Mutating a nanobody against a yeast protein

The target is a ribosomal protein/NADH dehydrogenase domain-containing protein from Saccharomycetales yeast, possibly just one domain of it. The site spans a helical stretch, a loop and the strand that follows. The binder is a 119-residue nanobody, and both chains are numbered sequentially, with no antibody scheme.

Target sequence: MSKFVIPTALKELRFHLSQTGEASIPVRNFLTKNYPSLKTQSNYKLPILIRESYGIPPTLTARFERGEEVKTSLEGLDEAGVEKALNELLKR

Starting nanobody: QVQLVESGGGLVQAGGSLRLSCGASGTGFRILEMGWYRQASGKQRELVASIFIDGSTDYADSVKGRFTISRDNAKNTVYLQMNSLKPEDTAVYYCKAEAGRDSGDYDYWGQGTQVTVSS

At the start, the nanobody's CDR3 loop lies against the target's strand, Ile48 to Arg51, and reaches its helical residues Tyr35 and Lys39. CDR2 meets the target's loop at Lys45, while CDR1 and the framework add further contacts. Every structure and outcome below is a computed view of the interface, and none is a laboratory measurement.

Trial 1. Where does a variant with Arg30Met in CDR1 and Asp107Gln in CDR3 stand relative to the starting design?

Prediction: Behind it, so both mutations are dropped. Arg30 only grazes the target's Tyr44, whereas Asp107 rests against the target's Leu49 and forms a salt bridge with its Arg51. The variant cannot be placed reliably. Losing that charge pair is a plausible cause, though the two mutations are not tested separately.

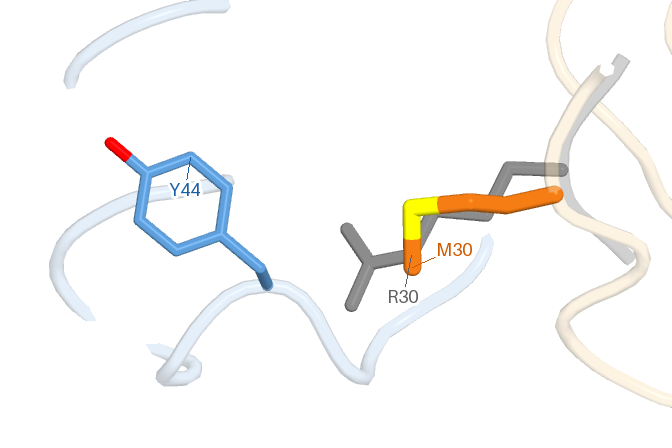
Arg30Met near the target's Tyr44, with the designs superimposed, the old side chain in gray, the new one in orange and the target in blue. Throughout, dashed lines are the polar contacts of just the one model drawn; the description keeps to bonds found in a majority of the models.

Trial 2. How would you describe the impact of Gly100Glu, in CDR3, on binding?

Prediction: Strongly positive, and this becomes the best design so far. Glycine makes no stable contact, while glutamate reaches the target's Tyr35 and forms a hydrogen bond. A carboxylate is a good partner for a tyrosine hydroxyl, and replacing glycine may also steady the loop. The binder's Lys96 no longer sits close to the target's Arg14 and Arg51, which may ease repulsion.

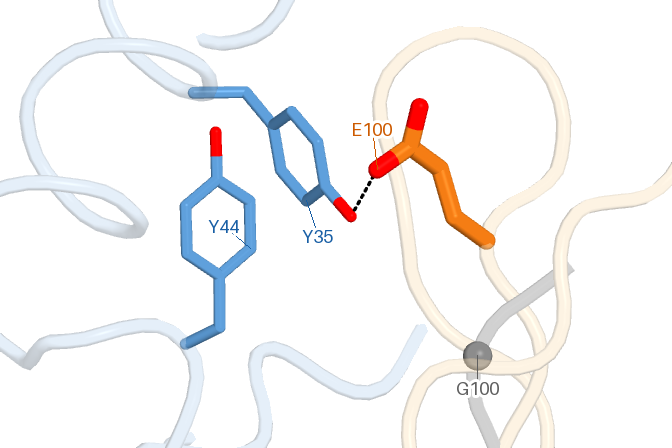
Gly100Glu with the target's Tyr35 and Tyr44.

Trial 3. Is the CDR2 pair Phe52Leu and Asp54Asn an improvement over the best design so far?

Prediction: No, it is a large step backward and is discarded. Phe52 now lies against the target's Lys45, and leucine keeps that contact. Position 54 trades a faint touch on Lys45 for one on the target's Asn43. These small differences hardly explain the result, though lysine may prefer an aromatic ring and a negative charge nearby.

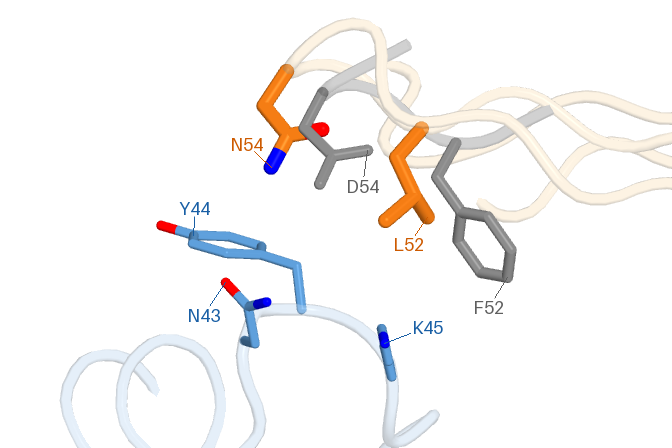
Phe52Leu and Asp54Asn with the target's Asn43, Tyr44 and Lys45.

Trial 4. How do Asp105Asn and Tyr106His in CDR3 rate: helpful, harmful or neutral?

Prediction: Very harmful, and neither is kept. Asp105 forms a salt bridge with the target's Lys39, hydrogen bonds to its Tyr35 and pairs backbone to backbone with its Ile48 and Ile50. The binder's Tyr106 leans on that same Ile50. The variant has no dependable placement, perhaps because it gives up both a charge and a large ring where the chains fit closely.

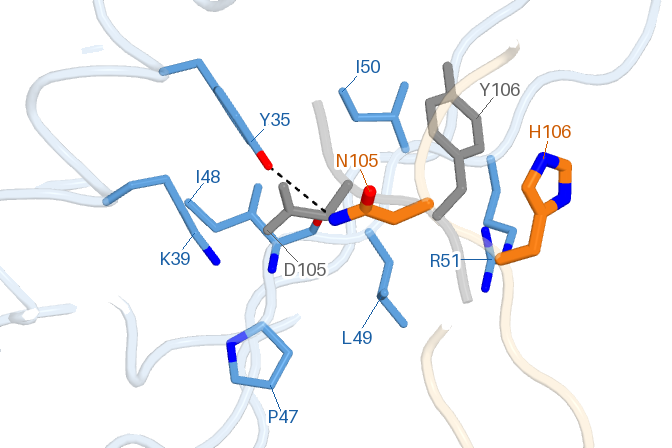
Asp105Asn and Tyr106His with the target's Tyr35, Lys39 and Pro47 through Arg51.

Trial 5. What happens to affinity when Phe52Trp in CDR2 and Glu100Asp in CDR3 are introduced?

Prediction: Modelled affinity falls sharply, so the best design so far stands. Both mutations look conservative, yet no clear binding arrangement emerges. Tryptophan may be too bulky where Phe52 meets the target's Lys45, or aspartate too short to keep the hydrogen bond to the target's Tyr35.

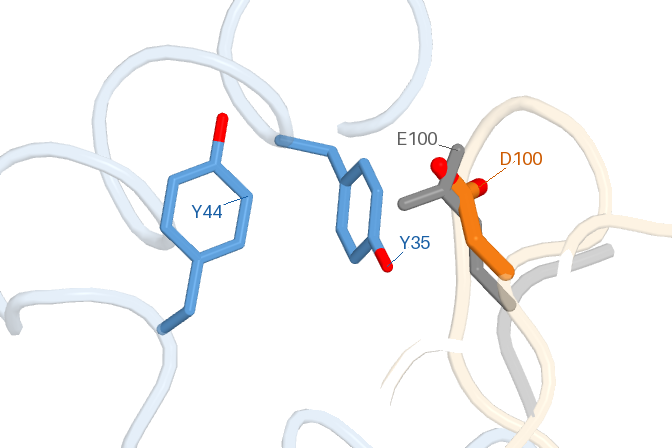
Glu100Asp with the target's Tyr35 and Tyr44.

Trial 6. Do Ile53Leu in CDR2 and Ser103Arg in CDR3 improve binding?

Prediction: No, they are roughly neutral and are not adopted. Neither residue at position 53 has a lasting target contact. Ser103 touches the target's Leu31 and Tyr35, while arginine stretches over its Thr32, Tyr35 and Pro36 and hydrogen bonds to the Thr32 backbone. The cost of ordering a long, flexible side chain may offset what it gains.

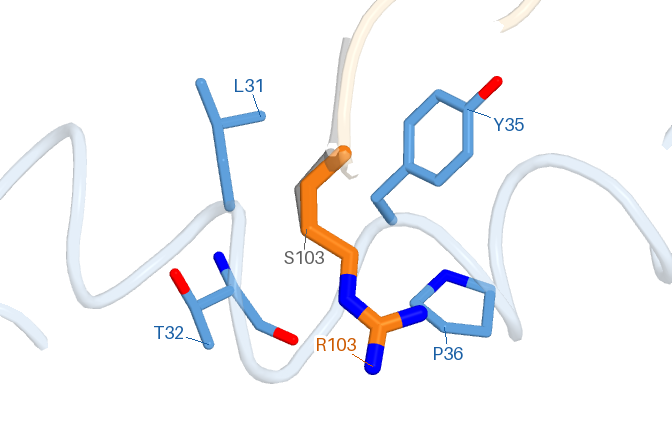
Ser103Arg with the target's Leu31, Thr32, Tyr35 and Pro36.

Trial 7. Where does Ile53Leu, paired with Glu98Leu in CDR3, stand against the best design so far?

Prediction: Ahead, and both mutations carry forward. Position 53 still makes no steady contact. Glu98 touches the target's Pro47, and leucine keeps that contact while adding the target's Leu49 and Glu12. A nonpolar side chain plausibly suits this greasy patch with an acidic neighbor, although Glu98Leu is not tested alone. The gain comes despite the binder's Asp105 losing contact with the target's Tyr35.

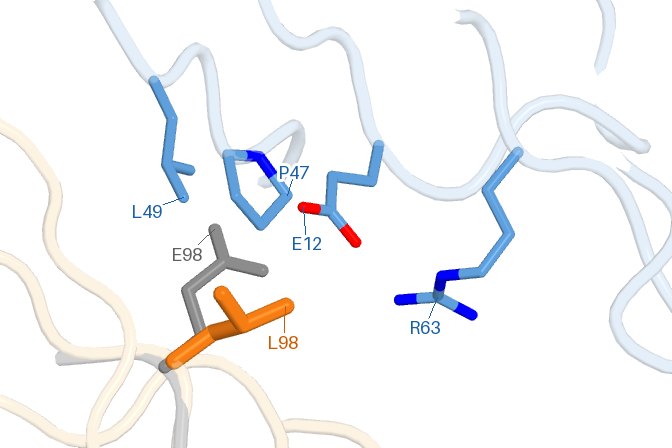
Glu98Leu with the target's Glu12, Pro47, Leu49 and Arg63, the designs superimposed.

Trial 8. What is the impact of Asp58Tyr in CDR2 together with Asp105Ile in CDR3?

Prediction: Strongly negative, and the pair is dropped. Asp58 lies against the target's Glu65 and hydrogen bonds to the backbone of its Arg66, while Asp105 pairs with its Lys39. The variant's position is too uncertain to read contacts from. Isoleucine cannot form the salt bridge, a likely liability, but the tyrosine may contribute too.

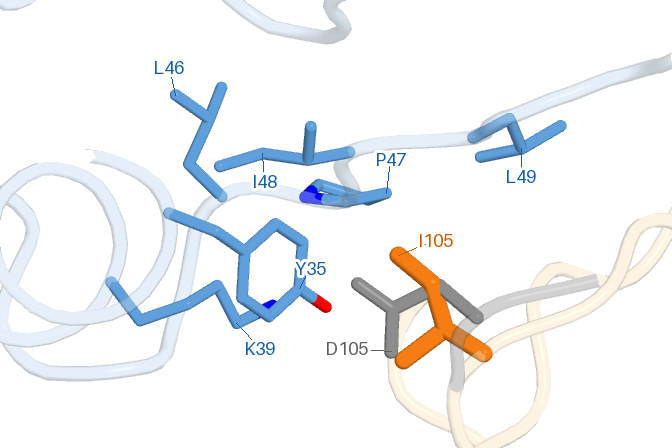
Asp105Ile with the target's Tyr35, Lys39 and Leu46 through Leu49, the designs superimposed.

Trial 9. Is a variant with Asp58His in CDR2 and Ser103Tyr in CDR3 an improvement?

Prediction: Yes, and it becomes the best design so far. Ser103 has no stable contact at this stage, whereas tyrosine covers the target's Thr32, Tyr35 and Pro36, a surface suited to a broad ring. His58 gives up the contacts with the target's Glu65 and Arg66.

The whole nanobody also shifts. Its Phe52, Asp54 and Ser56 gather around the target's Lys45, supplying packing, a salt bridge and a hydrogen bond, while its Glu33 loses a salt bridge to the target's Arg63. The benefit could come from either mutation or from the rearrangement.

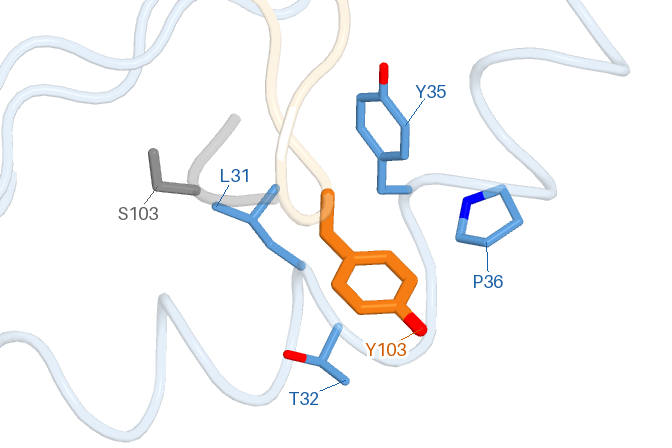
Ser103Tyr with the target's Leu31, Thr32, Tyr35 and Pro36, the designs superimposed.

Trial 10. Do Tyr103Ser and Asp105Asn in CDR3 help, hurt or make no difference?

Prediction: They hurt badly and are discarded. Serine removes the ring lying on the target's helical surface, and asparagine removes the charge facing its Lys39. No trustworthy arrangement is found. Asparagine is nearly the same shape as aspartate, so its second poor showing suggests that charge matters here, though each time it has a companion mutation.

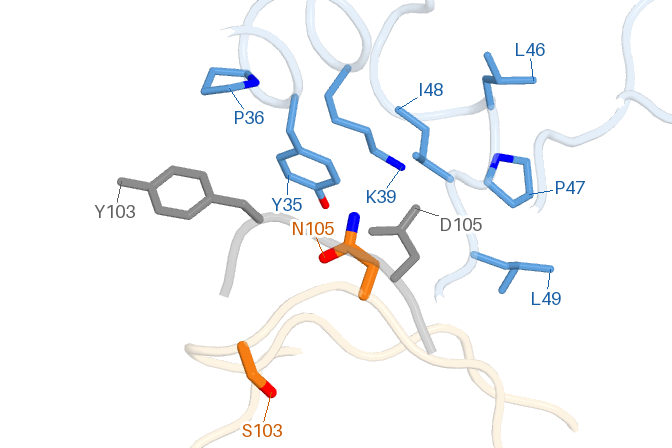
Asp105Asn and Tyr103Ser with the target's Tyr35, Pro36, Lys39 and Leu46 through Leu49, the designs superimposed.

Trial 11. What happens to affinity with Phe52Asp and Asp54Gln in CDR2?

Prediction: Affinity is expected to fall, so neither is kept. Asp52 takes over the salt bridge to the target's Lys45, while Gln54 makes no steady contact. The aromatic packing is gone, as is the hydrogen bond from the binder's Ser56. A relocated charge apparently cannot replace the whole group around this lysine.

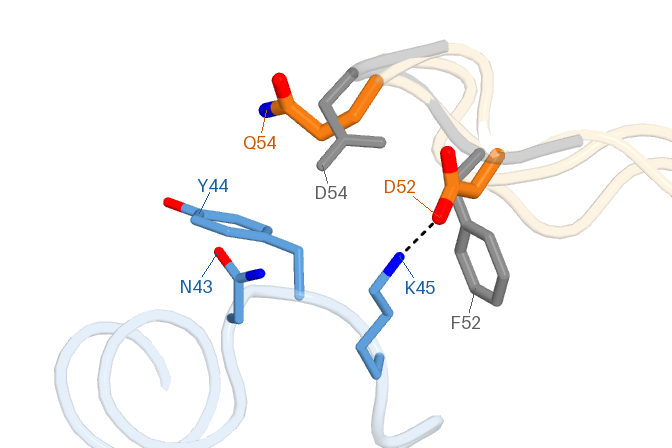
Phe52Asp and Asp54Gln with the target's Asn43, Tyr44 and Lys45.

Trial 12. Does Tyr103Arg in CDR3 improve binding?

Prediction: No, it is about neutral, and tyrosine stays. Arginine covers the same target residues, Thr32, Tyr35 and Pro36, probably using its long chain and flat end in place of the ring. Since arginine also roughly matches serine in trial 6, the value of a large residue here may depend on the rest of the design.

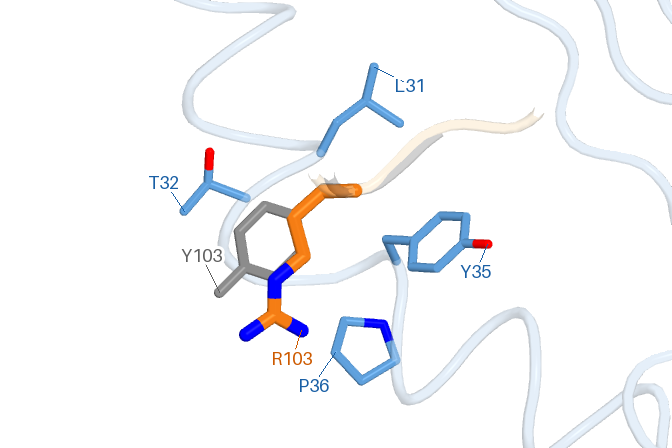
Tyr103Arg with the target's Leu31, Thr32, Tyr35 and Pro36.

Trial 13. Where does Asp54Tyr in CDR2 stand relative to the best design so far?

Prediction: Far behind, and it is dropped. Aspartate forms a salt bridge with the target's Lys45, and with tyrosine in its place the nanobody has no well-defined position. This single mutation shows that position 54 matters, although lost charge and added bulk could both be responsible.

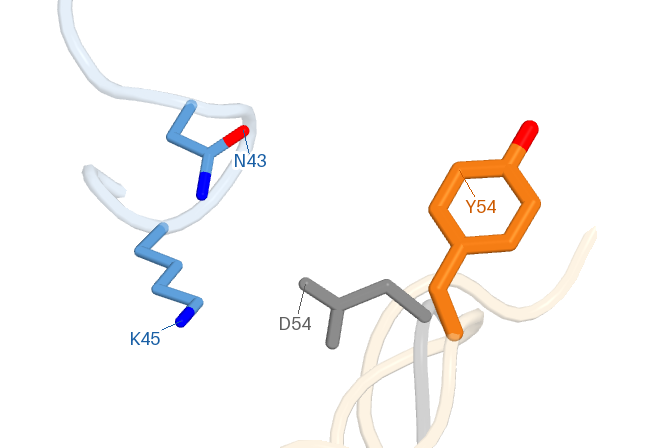
Asp54Tyr with the target's Asn43 and Lys45, the designs superimposed.

Trial 14. How would you describe the impact of Leu32Ser in CDR1 and Leu98Val in CDR3?

Prediction: Negative, so both leucines stay. Leu32 only brushes the target's Tyr35, Lys39 and Tyr44, and Leu98 rests on its Pro47. Neither smaller replacement holds a contact, which suggests that reach matters. The binder's Glu100 gains a salt bridge to the target's Lys39, but both it and the binder's Tyr103 lose their packing against Tyr35.

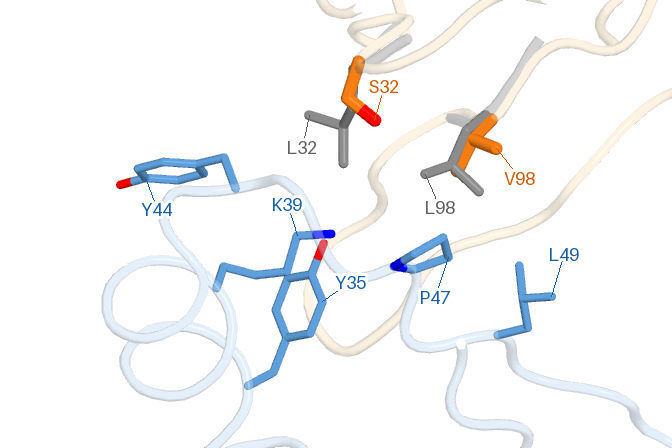
Leu98Val and Leu32Ser with the target's Tyr35, Lys39, Tyr44, Pro47 and Leu49.

Trial 15. Is Leu32Trp in CDR1 with Asp105Glu in CDR3 an improvement?

Prediction: No, it is a major setback and is not kept. Tryptophan hydrogen bonds to the target's Tyr35 and presses against its Lys39 and Tyr44, while glutamate retains aspartate's salt bridge and backbone pairing. Those contacts do not explain the loss. One clue is that the binder's Tyr103 leaves its patch for the target's Arg28 and Ile50, so the larger residues may be displacing part of CDR3.

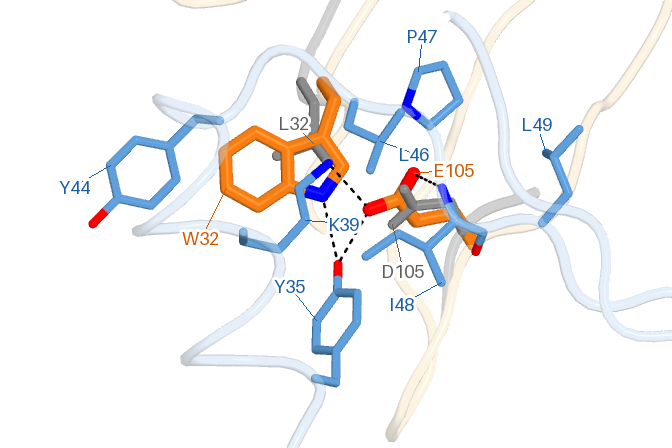
Asp105Glu and Leu32Trp with the target's Tyr35, Lys39, Tyr44 and Leu46 through Leu49.

Trial 16. How do Glu100Leu and Tyr103Phe in CDR3 rate: helpful, harmful or neutral?

Prediction: Very harmful, and both are dropped. Glu100 and Tyr103 both lie against the target's Tyr35. In the variant the nanobody shifts, with Leu100 meeting the target's Arg28 and Ile50 and Phe103 just skimming its Gln19. The lost polar groups may help position the loop, though their separate roles are unresolved.

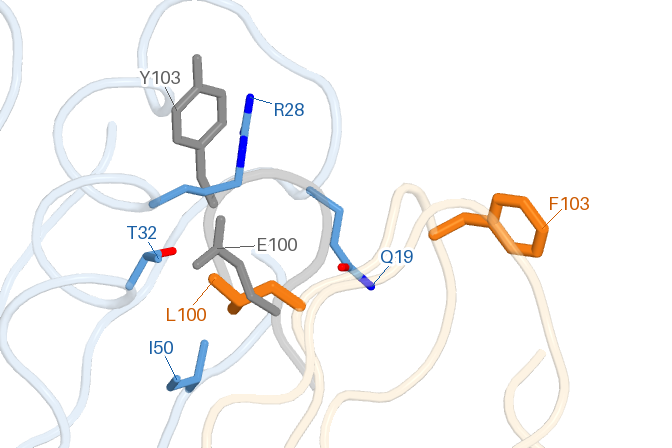
Tyr103Phe and Glu100Leu with the target's Gln19, Arg28, Thr32 and Ile50, the designs superimposed.

The best design overall comes from trial 9 and carries Ile53Leu, Asp58His, Glu98Leu, Gly100Glu and Ser103Tyr. It is predicted to bind far better than the starting nanobody, with moderate confidence in the modelled interface.

Final nanobody: QVQLVESGGGLVQAGGSLRLSCGASGTGFRILEMGWYRQASGKQRELVASIFLDGSTHYADSVKGRFTISRDNAKNTVYLQMNSLKPEDTAVYYCKALAERDYGDYDYWGQGTQVTVSS

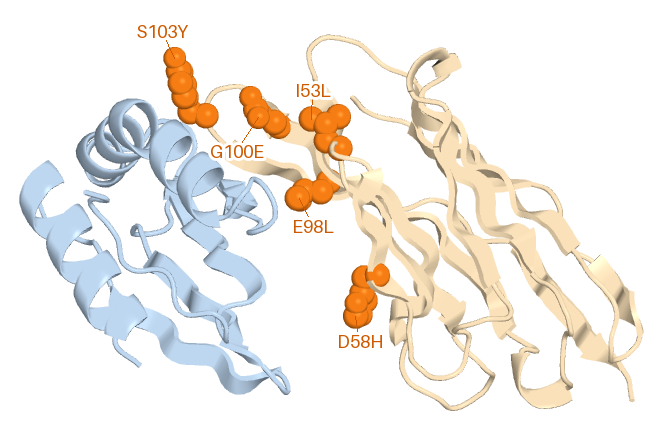
The final complex, with the target in pale blue, the nanobody in pale orange and the side chains that differ from the start as orange spheres.

The predictions favor a binder whose CDR3 runs along the target's strand and covers the neighboring helical surface. At its center is Asp105, which pairs with the backbone of the target's Ile48 and Ile50 and with the charge of its Lys39. Beside it, the binder's Tyr106 covers the target's Ile50, and its Asp107 meets the target's Arg51. Glutamate at binder position 100, against the target's Tyr35, is the one gain traced to a single mutation. Position 98 appears to suit a nonpolar side chain with leucine's reach toward the target's Pro47, and position 103 accepts tyrosine or arginine. In CDR2, the favored arrangement surrounds the target's Lys45 with aromatic Phe52, acidic Asp54 and the hydrogen bond from Ser56.

The predictions argue against giving up the binder's acids at 54, 100, 105 and 107, replacing Phe52, or shrinking the leucines at 32 and 98, although much of that evidence comes from paired mutations. Even swaps between aspartate and glutamate at 100 and 105 appear only in much poorer variants, so this target seems to want side-chain length matched as well as charge.